The target is an anti-sigma factor antagonist from Pseudonocardiaceae: MNTFDSSSQLETAESAESASGPNVATAVEWHDRSAVLTVSGEIDMVTAPRFEEALLEALHKEPATLVVDLSGVDFFASAGLSSLVTAYQRTDEHTELRVVATNSATVRPLQVTALDNKIPVHATREEALAA

The starting binder is a nanobody: QVQLVESGGGSVQPGESLRLSCQASGRNSDLSAMAWYRQAPGKQRELVARIRYDGKKFYGDSAWGRFTISRDNTRNTVYLQMTSLNVEDTAVYYCNGVPSSGFFRPNGSSYWGRGTQVTVSS

This is the structural model for those sequences.
Amino acid sequence: MNTFDSSSQLETAESAESASGPNVATAVEWHDRSAVLTVSGEIDMVTAPRFEEALLEALHKEPATLVVDLSGVDFFASAGLSSLVTAYQRTDEHTELRVVATNSATVRPLQVTALDNKIPVHATREEALAA
Amino acid sequence: QVQLVESGGGSVQPGESLRLSCQASGRNSDLSAMAWYRQAPGKQRELVARIRYDGKKFYGDSAWGRFTISRDNTRNTVYLQMTSLNVEDTAVYYCNGVPSSGFFRPNGSSYWGRGTQVTVSS
């Protein structure tokens, strides 16, 4: 089966999505003028660039609120915190960044670094959207 | 425990201005964020504006271009300067404060004032 090298196969491969690796996945939903970025998996030095790209792409769409839902994240390293700081610094007075964090893997790093003094952290996406 | 006391509400005519104040007092009254919310009759409470200890601000749609939030950290006071008021701005305005521990808890561990009435009518 040698058709894999055809020009049509190359065109198909070029359209390959910029999907997250097996360790992290992201998705964006819109609720009126609020965007919810849902993240699952692990955020470390290898995956943080993808996480940051998703954050900045969502901010580029200029939502009134960006909710970053980390409830599906089971590991959250300092590189992920740096990505949140970058996103926070990119916001202006017409966009508020909010975080959903539900487990110790995400809550504790946010508390230890005091990033929750800058970014509102909520237990549910419903609370974050209603804030 | 922190107390939040609002002042500056009142009755005004459309097009006029008001300045609301909210002073925090008590233990740990250095709040990481302070905010103004409002609730009109028959509506849900909505965020008007939020300001963090470092001065970063956020404005909800209701405040767009007409209201300015500011804070004086030495007096533990937040202000809302409201201009070009209209009848839709009639509401109870509530002060909200987030403690310096810096974490919104699921149980709503922020502090609320009792509110101050703003009425805009001709």

The site consists largely of two target stretches, Tyr88 to Arg98 and Val107 to Ala123. The binder's CDR2 loop lies along the first and reaches across to target Lys118, while CDR1 and CDR3 meet the second. In the framework, Asp61 forms a salt bridge with target Arg33, and Trp64 rests on target His94.

Residues are numbered sequentially along each chain, not by an antibody scheme, and all substitutions are in the binder. Every structure and binding outcome here is computed, not measured.

Phe103 in CDR3 touches target Val107 and Gln111, and Pro106 touches target Ala123. What does p.Phe103Tyr/p.Pro106Thr do to the starting design?

Prediction: Modelled binding is essentially unchanged, so the starting design stays. Tyr103 meets target Gln111, Asp116 and Val121, while Thr106 has no lasting contact. The gains and losses may cancel.

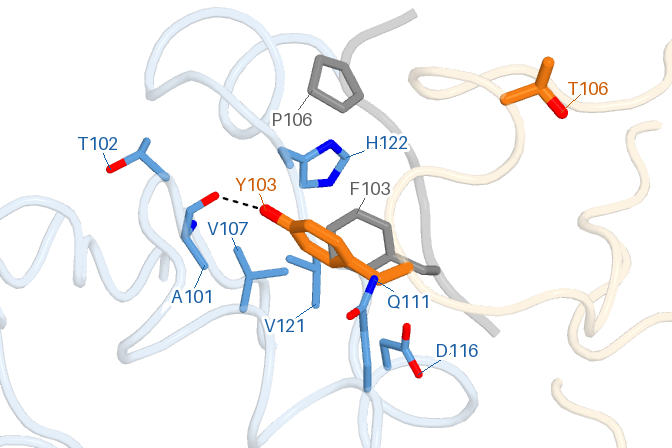
The p.Phe103Tyr/p.Pro106Thr substitutions near target Val107, Gln111 and Val121, with old side chains gray, new ones orange and target residues blue. Here and below, any dashes link polar atoms that lie close in one sampled model; a bond that most other predictions lack is treated as absent in the text.

Arg105 in CDR3 has no steady partner on the target. How does p.Arg105Trp fare?

Prediction: It is expected to enhance affinity and becomes the best design so far. Trp105 lies against target Asn117, Lys118 and Pro120 and hydrogen-bonds to the Asp116 backbone, while its own backbone bonds to target Val121 and His122. Binder Phe103 gains target Leu110, and Phe104 gains target Val121 and His122, although Arg52 leaves target Pro120. The indole probably anchors the loop and seats its neighbors.

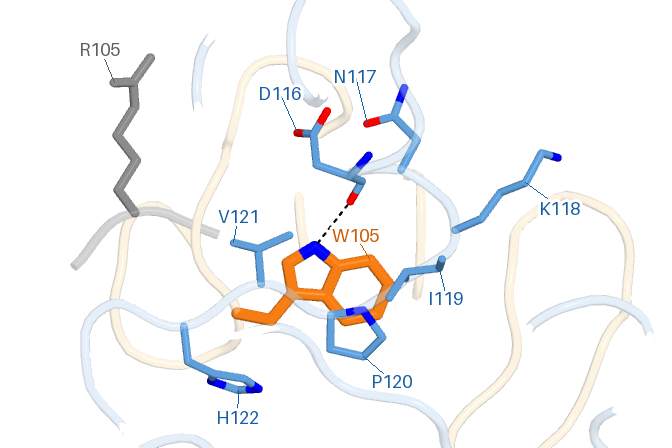
The p.Arg105Trp substitution beside target Asp116 to His122, with the old binder laid onto the new pose.

Lys56 in CDR2 rests on target Tyr88 and hydrogen-bonds to Thr91, while binder Phe104 covers target Val121 to Ala123. What follows from p.Lys56Gln/p.Phe104Glu?

Prediction: Computed binding is greatly reduced, and the mutant is dropped. No reliable pose emerges to show contacts. A carboxylate may poorly replace the packed ring, but either substitution could be responsible.

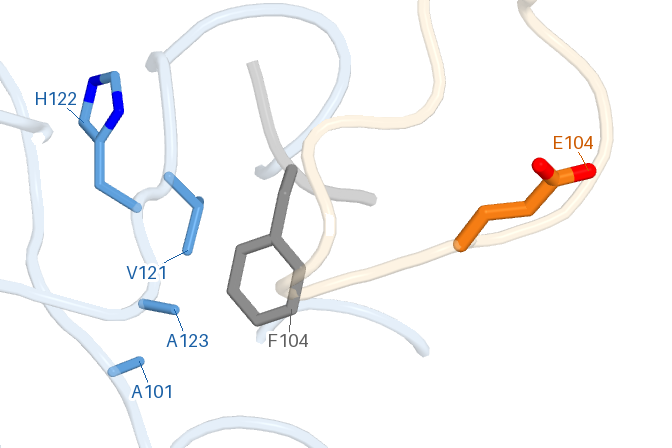
The p.Phe104Glu substitution laid onto the earlier pose, near target Val121, His122 and Ala123.

Tyr59 in CDR2 leans on target Glu93 and pairs with its backbone. With binder Lys56 and Phe104 placed as before, what is the effect of p.Lys56Asn/p.Tyr59Lys/p.Phe104Tyr?

Prediction: The combination is expected to hurt and is not kept. Lys59 adds a salt bridge to target Glu93, and Tyr104 bonds to the target Ala101 backbone. However, Asn56 loses the bonds to target Thr91, and binder Lys57 leaves Glu93. Asparagine's short reach may cost more than the additions repay.

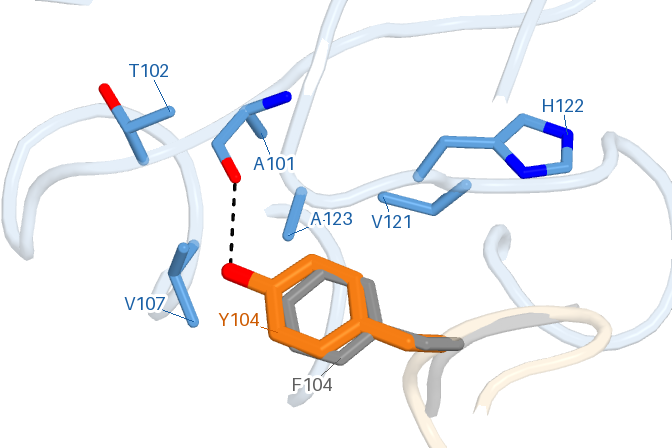
The p.Phe104Tyr substitution beside target Ala101 and Val121 to Ala123.

Asp54 in CDR2 forms a salt bridge with target Lys118, and binder Pro106 now only grazes target His122. Does p.Asp54Pro/p.Pro106Met help or hurt?

Prediction: It is expected to reduce affinity, so both are discarded. Pro54 only brushes target Tyr88 and Lys118, and Met106 finds no steady partner. Binder Arg52 regains target Pro120, but the lost charge pair plausibly matters more.

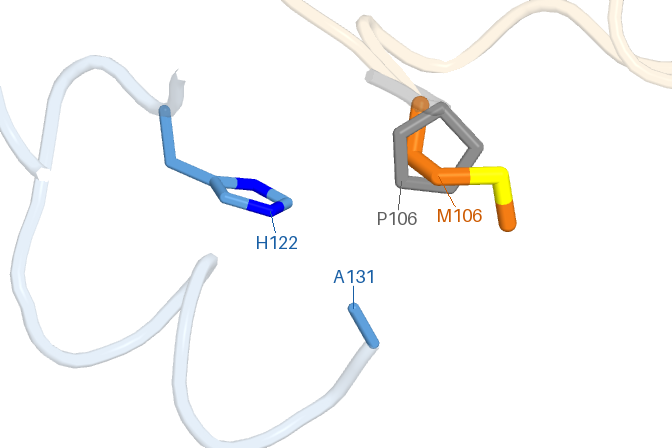
The p.Pro106Met substitution with target His122 and Ala131.

Arg52 in CDR2 touches target Tyr88, pairs with Glu96 and bonds to the Lys118 backbone, while binder Asp54 pairs with that lysine's charge. What about p.Arg52Tyr/p.Asp54Glu?

Prediction: Modelled binding is improved, and both substitutions join Trp105. Tyr52 hydrogen-bonds to target Glu96 and lies against Lys118, and Glu54 keeps the salt bridge. A neutral residue may suit the lysine's surroundings better than arginine, though the two effects cannot be separated.

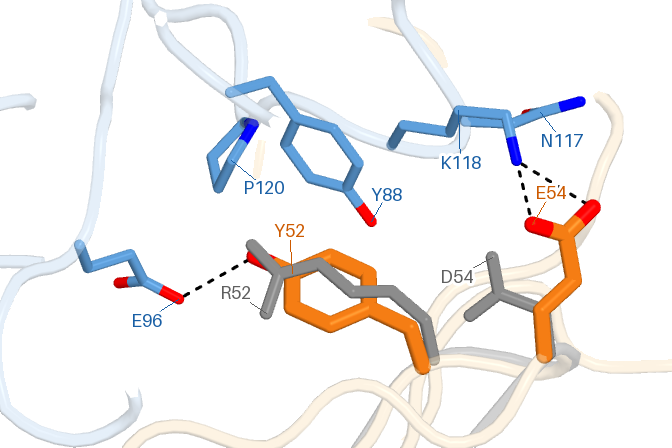
The p.Arg52Tyr/p.Asp54Glu substitutions near target Tyr88, Glu96 and Lys118.

Arg50 in CDR2 pairs with target Glu96 near the like-charged Arg98. Binder Tyr52 also bonds to Glu96, and Ser100 in CDR3 skims target Asn117. How does p.Arg50Lys/p.Tyr52His/p.Ser100Glu compare?

Prediction: It is expected to hurt badly and is set aside. Lys50 keeps the salt bridge, His52 bonds to target Tyr88 instead of Glu96, and the Glu100 backbone bonds to target Asn117. Binder Phe58 loses target His94. These modest shifts do not clearly explain so large a drop.

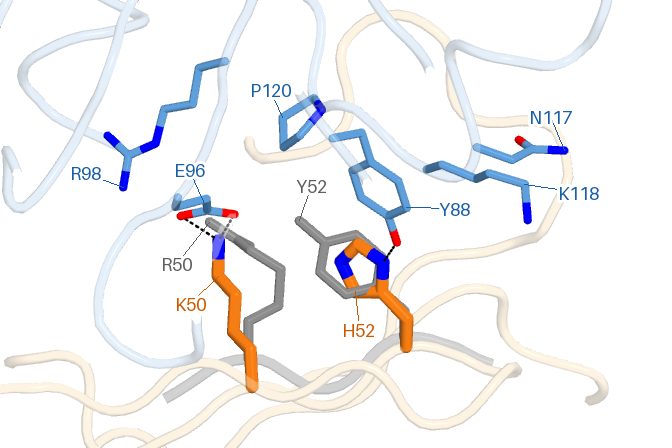
The p.Arg50Lys/p.Tyr52His substitutions among target Tyr88, Glu96, Arg98 and Lys118.

Binder Phe103 now nestles among target Val107, Leu110, Gln111, Asp116 and Val121, while Ser100 hardly reaches target Asn117. What happens with p.Ser100Asn/p.Phe103Asp?

Prediction: Computed binding is sharply reduced, and neither is kept. Asn100 stays marginal, and Asp103 retains only a glancing contact with target Gln111. A short, charged side chain probably cannot fill this largely nonpolar patch.

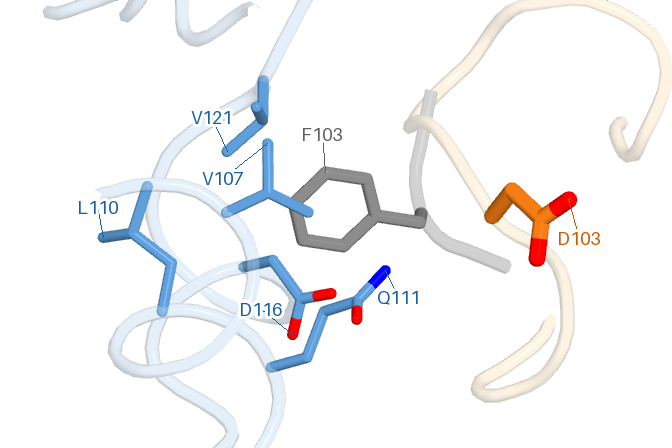
The p.Phe103Asp substitution facing target Val107, Leu110, Gln111 and Val121.

Binder Tyr52 bridges target Glu96 and Lys118. What does p.Tyr52Trp do alone?

Prediction: The substitution is expected to reduce affinity, so tyrosine stays. Trp52 lies on target Lys118 and bonds to its backbone, but releases Glu96. Binder Ser100 gains a backbone bond to target Asn117, while Phe103 loses target Val107 and Leu110. The bulkier ring may shift how the binder sits.

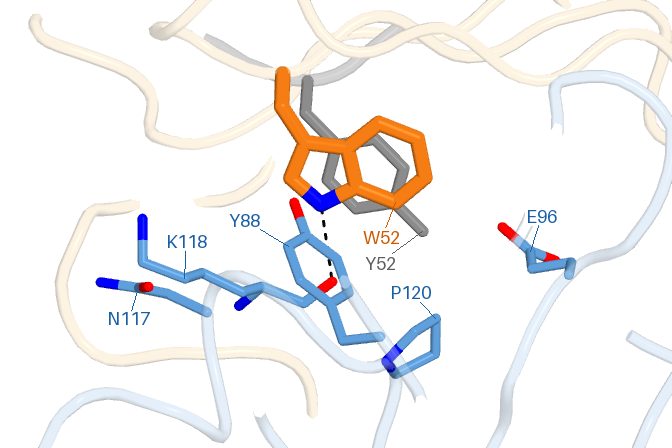
The p.Tyr52Trp substitution near target Glu96, Lys118 and Pro120.

Ser32 in CDR1 touches target Asn117, Lys56 holds target Tyr88 and Thr91, and Phe58 in CDR2 spans target His94 to Glu96. How does p.Ser32Thr/p.Lys56Trp/p.Phe58Lys turn out?

Prediction: It is expected to reduce affinity greatly and is dropped. The complex cannot be modelled with confidence. Disturbing two CDR2 contacts together is a plausible cause, though no substitution is isolated.

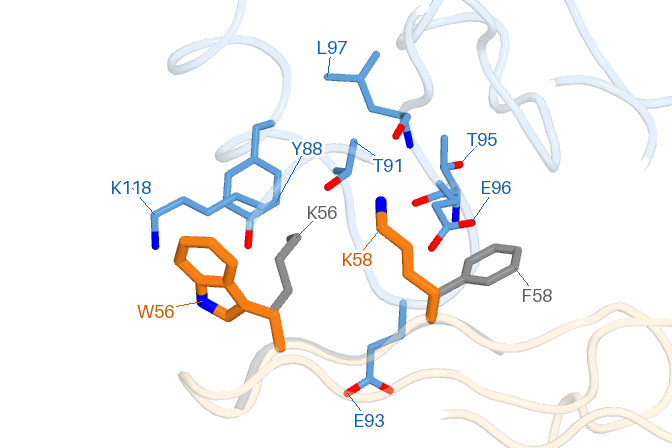
The p.Lys56Trp/p.Phe58Lys substitutions laid onto the earlier pose, near target Tyr88, Thr91 and Glu96.

Binder Tyr52 and Phe58 both contact target Glu96, by a hydrogen bond and by packing respectively. What is the result of p.Tyr52Arg/p.Phe58Ser?

Prediction: Modelled binding is much reduced, with no dependable pose, and the mutant is discarded. Earlier designs accommodate Arg52, so suspicion falls mainly on losing the Phe58 ring.

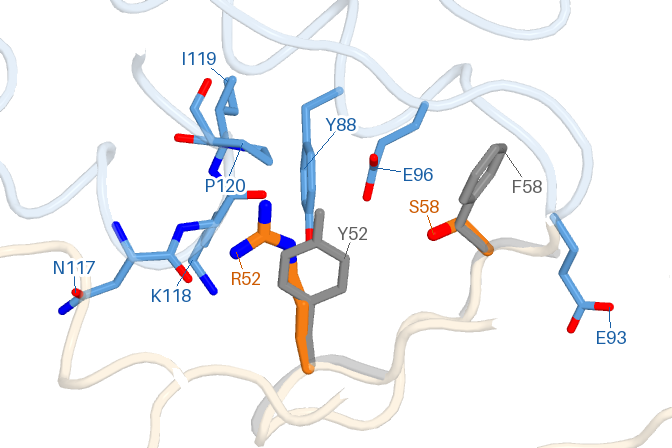
The p.Tyr52Arg/p.Phe58Ser substitutions laid onto the earlier pose, near target Glu93, Glu96 and Lys118.

Binder Lys56 still holds target Tyr88 and Thr91, and Phe104 covers target Val121 to Ala123. Does p.Lys56Tyr/p.Phe104Leu make a difference?

Prediction: The pair is expected to hurt severely and is not adopted. Its placement is too uncertain to read. Tyrosine may not reproduce lysine's hydrogen bonds, and leucine may cover less surface than phenylalanine.

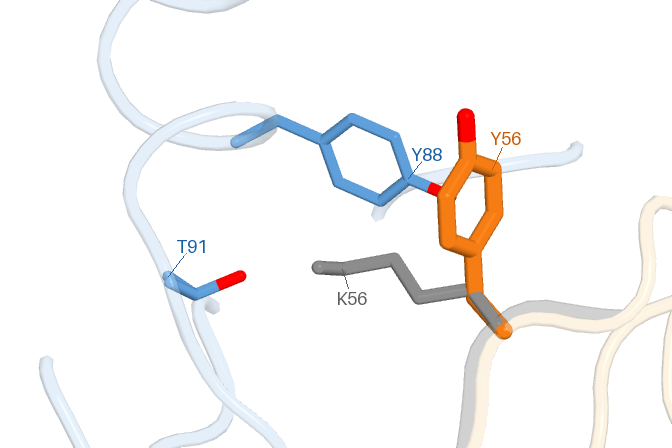
The p.Lys56Tyr substitution laid onto the earlier pose, beside target Tyr88 and Thr91.

Binder Ser32 touches target Asn117, Tyr52 meets target Glu96 and Lys118, and Phe103 fills the patch around target Val107. What does p.Ser32Asn/p.Tyr52Ile/p.Phe103Ile bring?

Prediction: The trio is expected to help and is carried forward. Asn32 adds a hydrogen bond to the target Asn117 backbone. Ile52 keeps only target Lys118, and Ile103 only target Gln111 and Val121, but binder Phe104 now pairs backbones with Val121. Smaller nonpolar side chains may let these backbone bonds form, though no single substitution can take the credit.

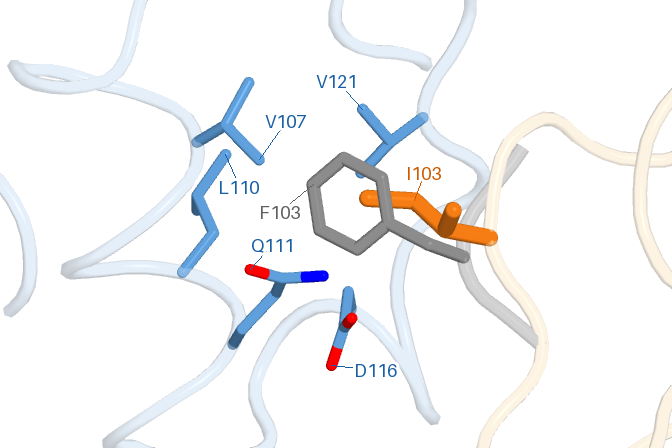
The p.Phe103Ile substitution among target Val107, Leu110, Gln111 and Val121.

Ser101 in CDR3 makes no lasting target contact. What comes of p.Ser101Gly?

Prediction: Computed binding is about the same, so serine stays. The Gly101 backbone and binder Ser100 bond to target Asn117, and binder Asp61 bonds to target His94, while Ile103 loses target Gln111. The extra bonds may merely replace bonds to water.

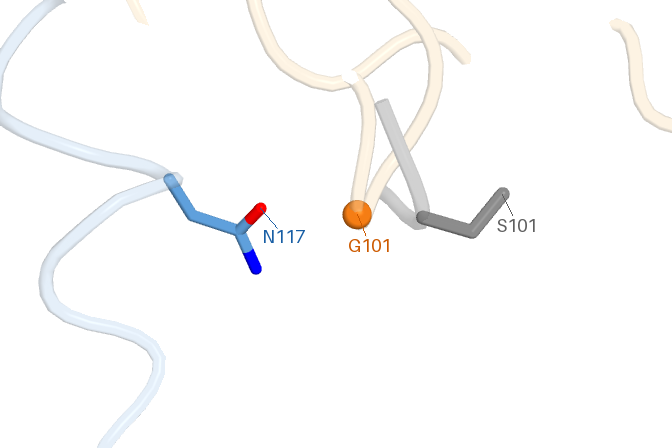
The p.Ser101Gly substitution beside target Asn117.

Binder Glu54 now bonds to target Tyr88 as well as pairing with Lys118, and binder Lys56 bonds to both the side chain and backbone of target Thr91. How does p.Glu54Tyr/p.Lys56His fare?

Prediction: It is expected to reduce affinity and is not kept. Tyr54 trades the salt bridge for a bond from its backbone to target Lys118. His56 engages target Tyr88 and Thr91 but misses the latter's backbone. Among other shifts, binder Phe104 loses its backbone bond to target Val121, and Trp105 leaves target Asn117. As with Pro54, the missing charge pair may contribute.

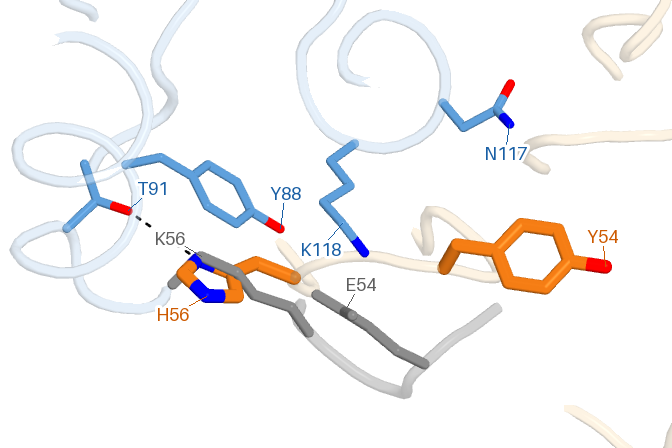
The p.Glu54Tyr/p.Lys56His substitutions near target Tyr88, Thr91 and Lys118.

Binder Arg50 pairs with target Glu96 but also sits near the positive target Arg98. What is the net effect of p.Arg50Leu?

Prediction: Modelled binding is greatly reduced and no trustworthy pose remains, so arginine stays. The salt bridge apparently outweighs any repulsion from target Arg98.

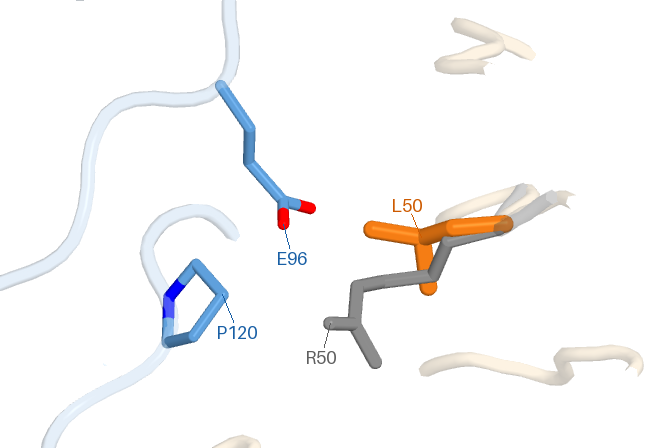
The p.Arg50Leu substitution laid onto the earlier pose, with target Glu96 and Pro120.

Binder Phe58 lies across target His94 to Glu96, and Gly102 in CDR3 just brushes target Asp116. What about p.Phe58Leu/p.Gly102Gln?

Prediction: This mutant is expected to hurt considerably and is dropped. Both new residues keep the old partners, so their contacts explain little, although binder Phe104 loses its backbone bond to target Val121. Leucine may pack less well than a flat ring, or CDR3 may need glycine's flexibility.

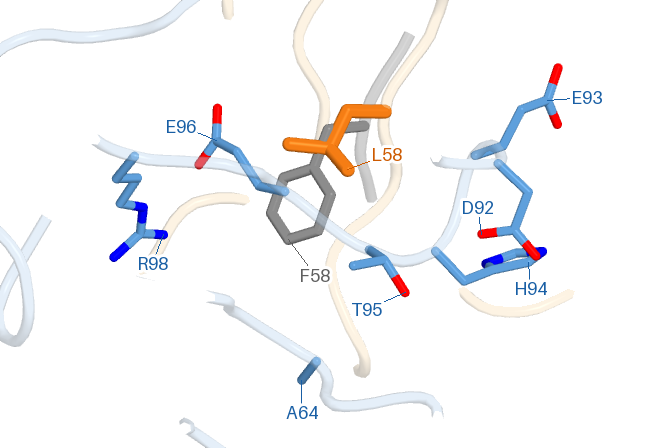
The p.Phe58Leu substitution beside target His94, Thr95 and Glu96.

Binder Tyr59 rests against target Glu93, and their backbones share a hydrogen bond. What does p.Tyr59Asp do?

Prediction: It is expected to reduce affinity strongly, so tyrosine stays. No reliable pose is found. Aspartate probably repels target Glu93 while also giving up the ring's packing.

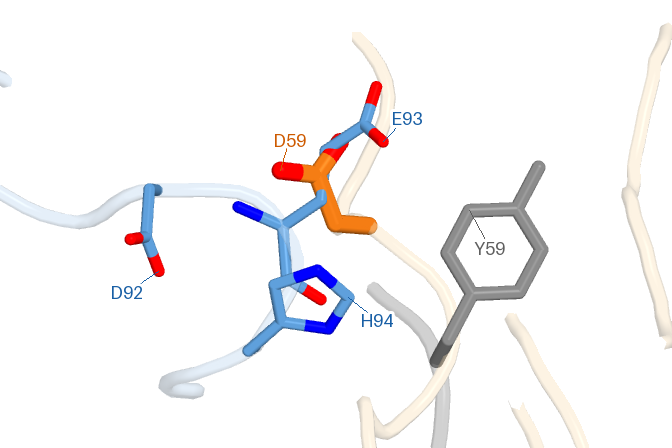
The p.Tyr59Asp substitution laid onto the earlier pose, near target Asp92, Glu93 and His94.

The best design overall carries p.Ser32Asn/p.Arg52Ile/p.Asp54Glu/p.Phe103Ile/p.Arg105Trp. Its interface is confidently modelled, and predicted binding is greatly improved over the start.

Its sequence is: QVQLVESGGGSVQPGESLRLSCQASGRNSDLNAMAWYRQAPGKQRELVARIIYEGKKFYGDSAWGRFTISRDNTRNTVYLQMTSLNVEDTAVYYCNGVPSSGIFWPNGSSYWGRGTQVTVSS

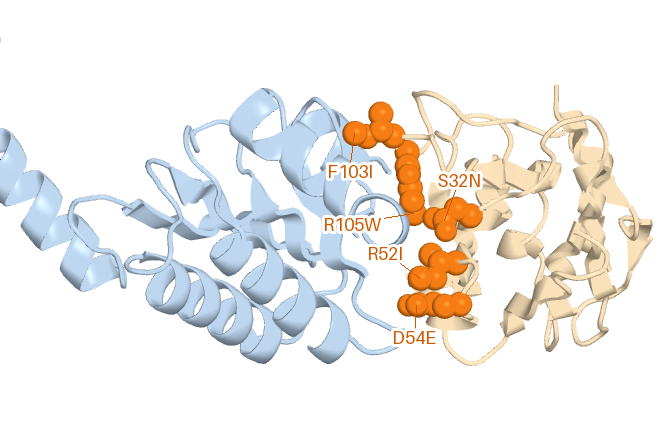
The whole final complex, with the target pale blue, the binder pale orange and side chains that differ from the start as orange spheres.

The predictions favor a binder that grips both target stretches. Along target Asp116 to Ala123, they favor Trp105, the only gain traced to a single substitution, beside a nonpolar residue at 103 and Phe104, with the CDR3 backbone bonded to target Val121. Asn32, a neutral residue of moderate size such as isoleucine at 52, and an acid at 54 suit target Asn117 and Lys118, although that evidence comes mostly from combined substitutions.

Along target Tyr88 to Glu96, they favor keeping binder Arg50 for its salt bridge, Lys56 for its reach to target Thr91, and the rings of Phe58 and Tyr59 for packing. Every mutant that replaces Lys56, Phe58 or Phe104 has reduced predicted binding, though always alongside other changes. The clearest things to avoid are leucine in place of the charge at 50, an acid at 59 and tryptophan's bulk at 52. An acid at 103 and loss of the acid at 54 are probably unfavorable too.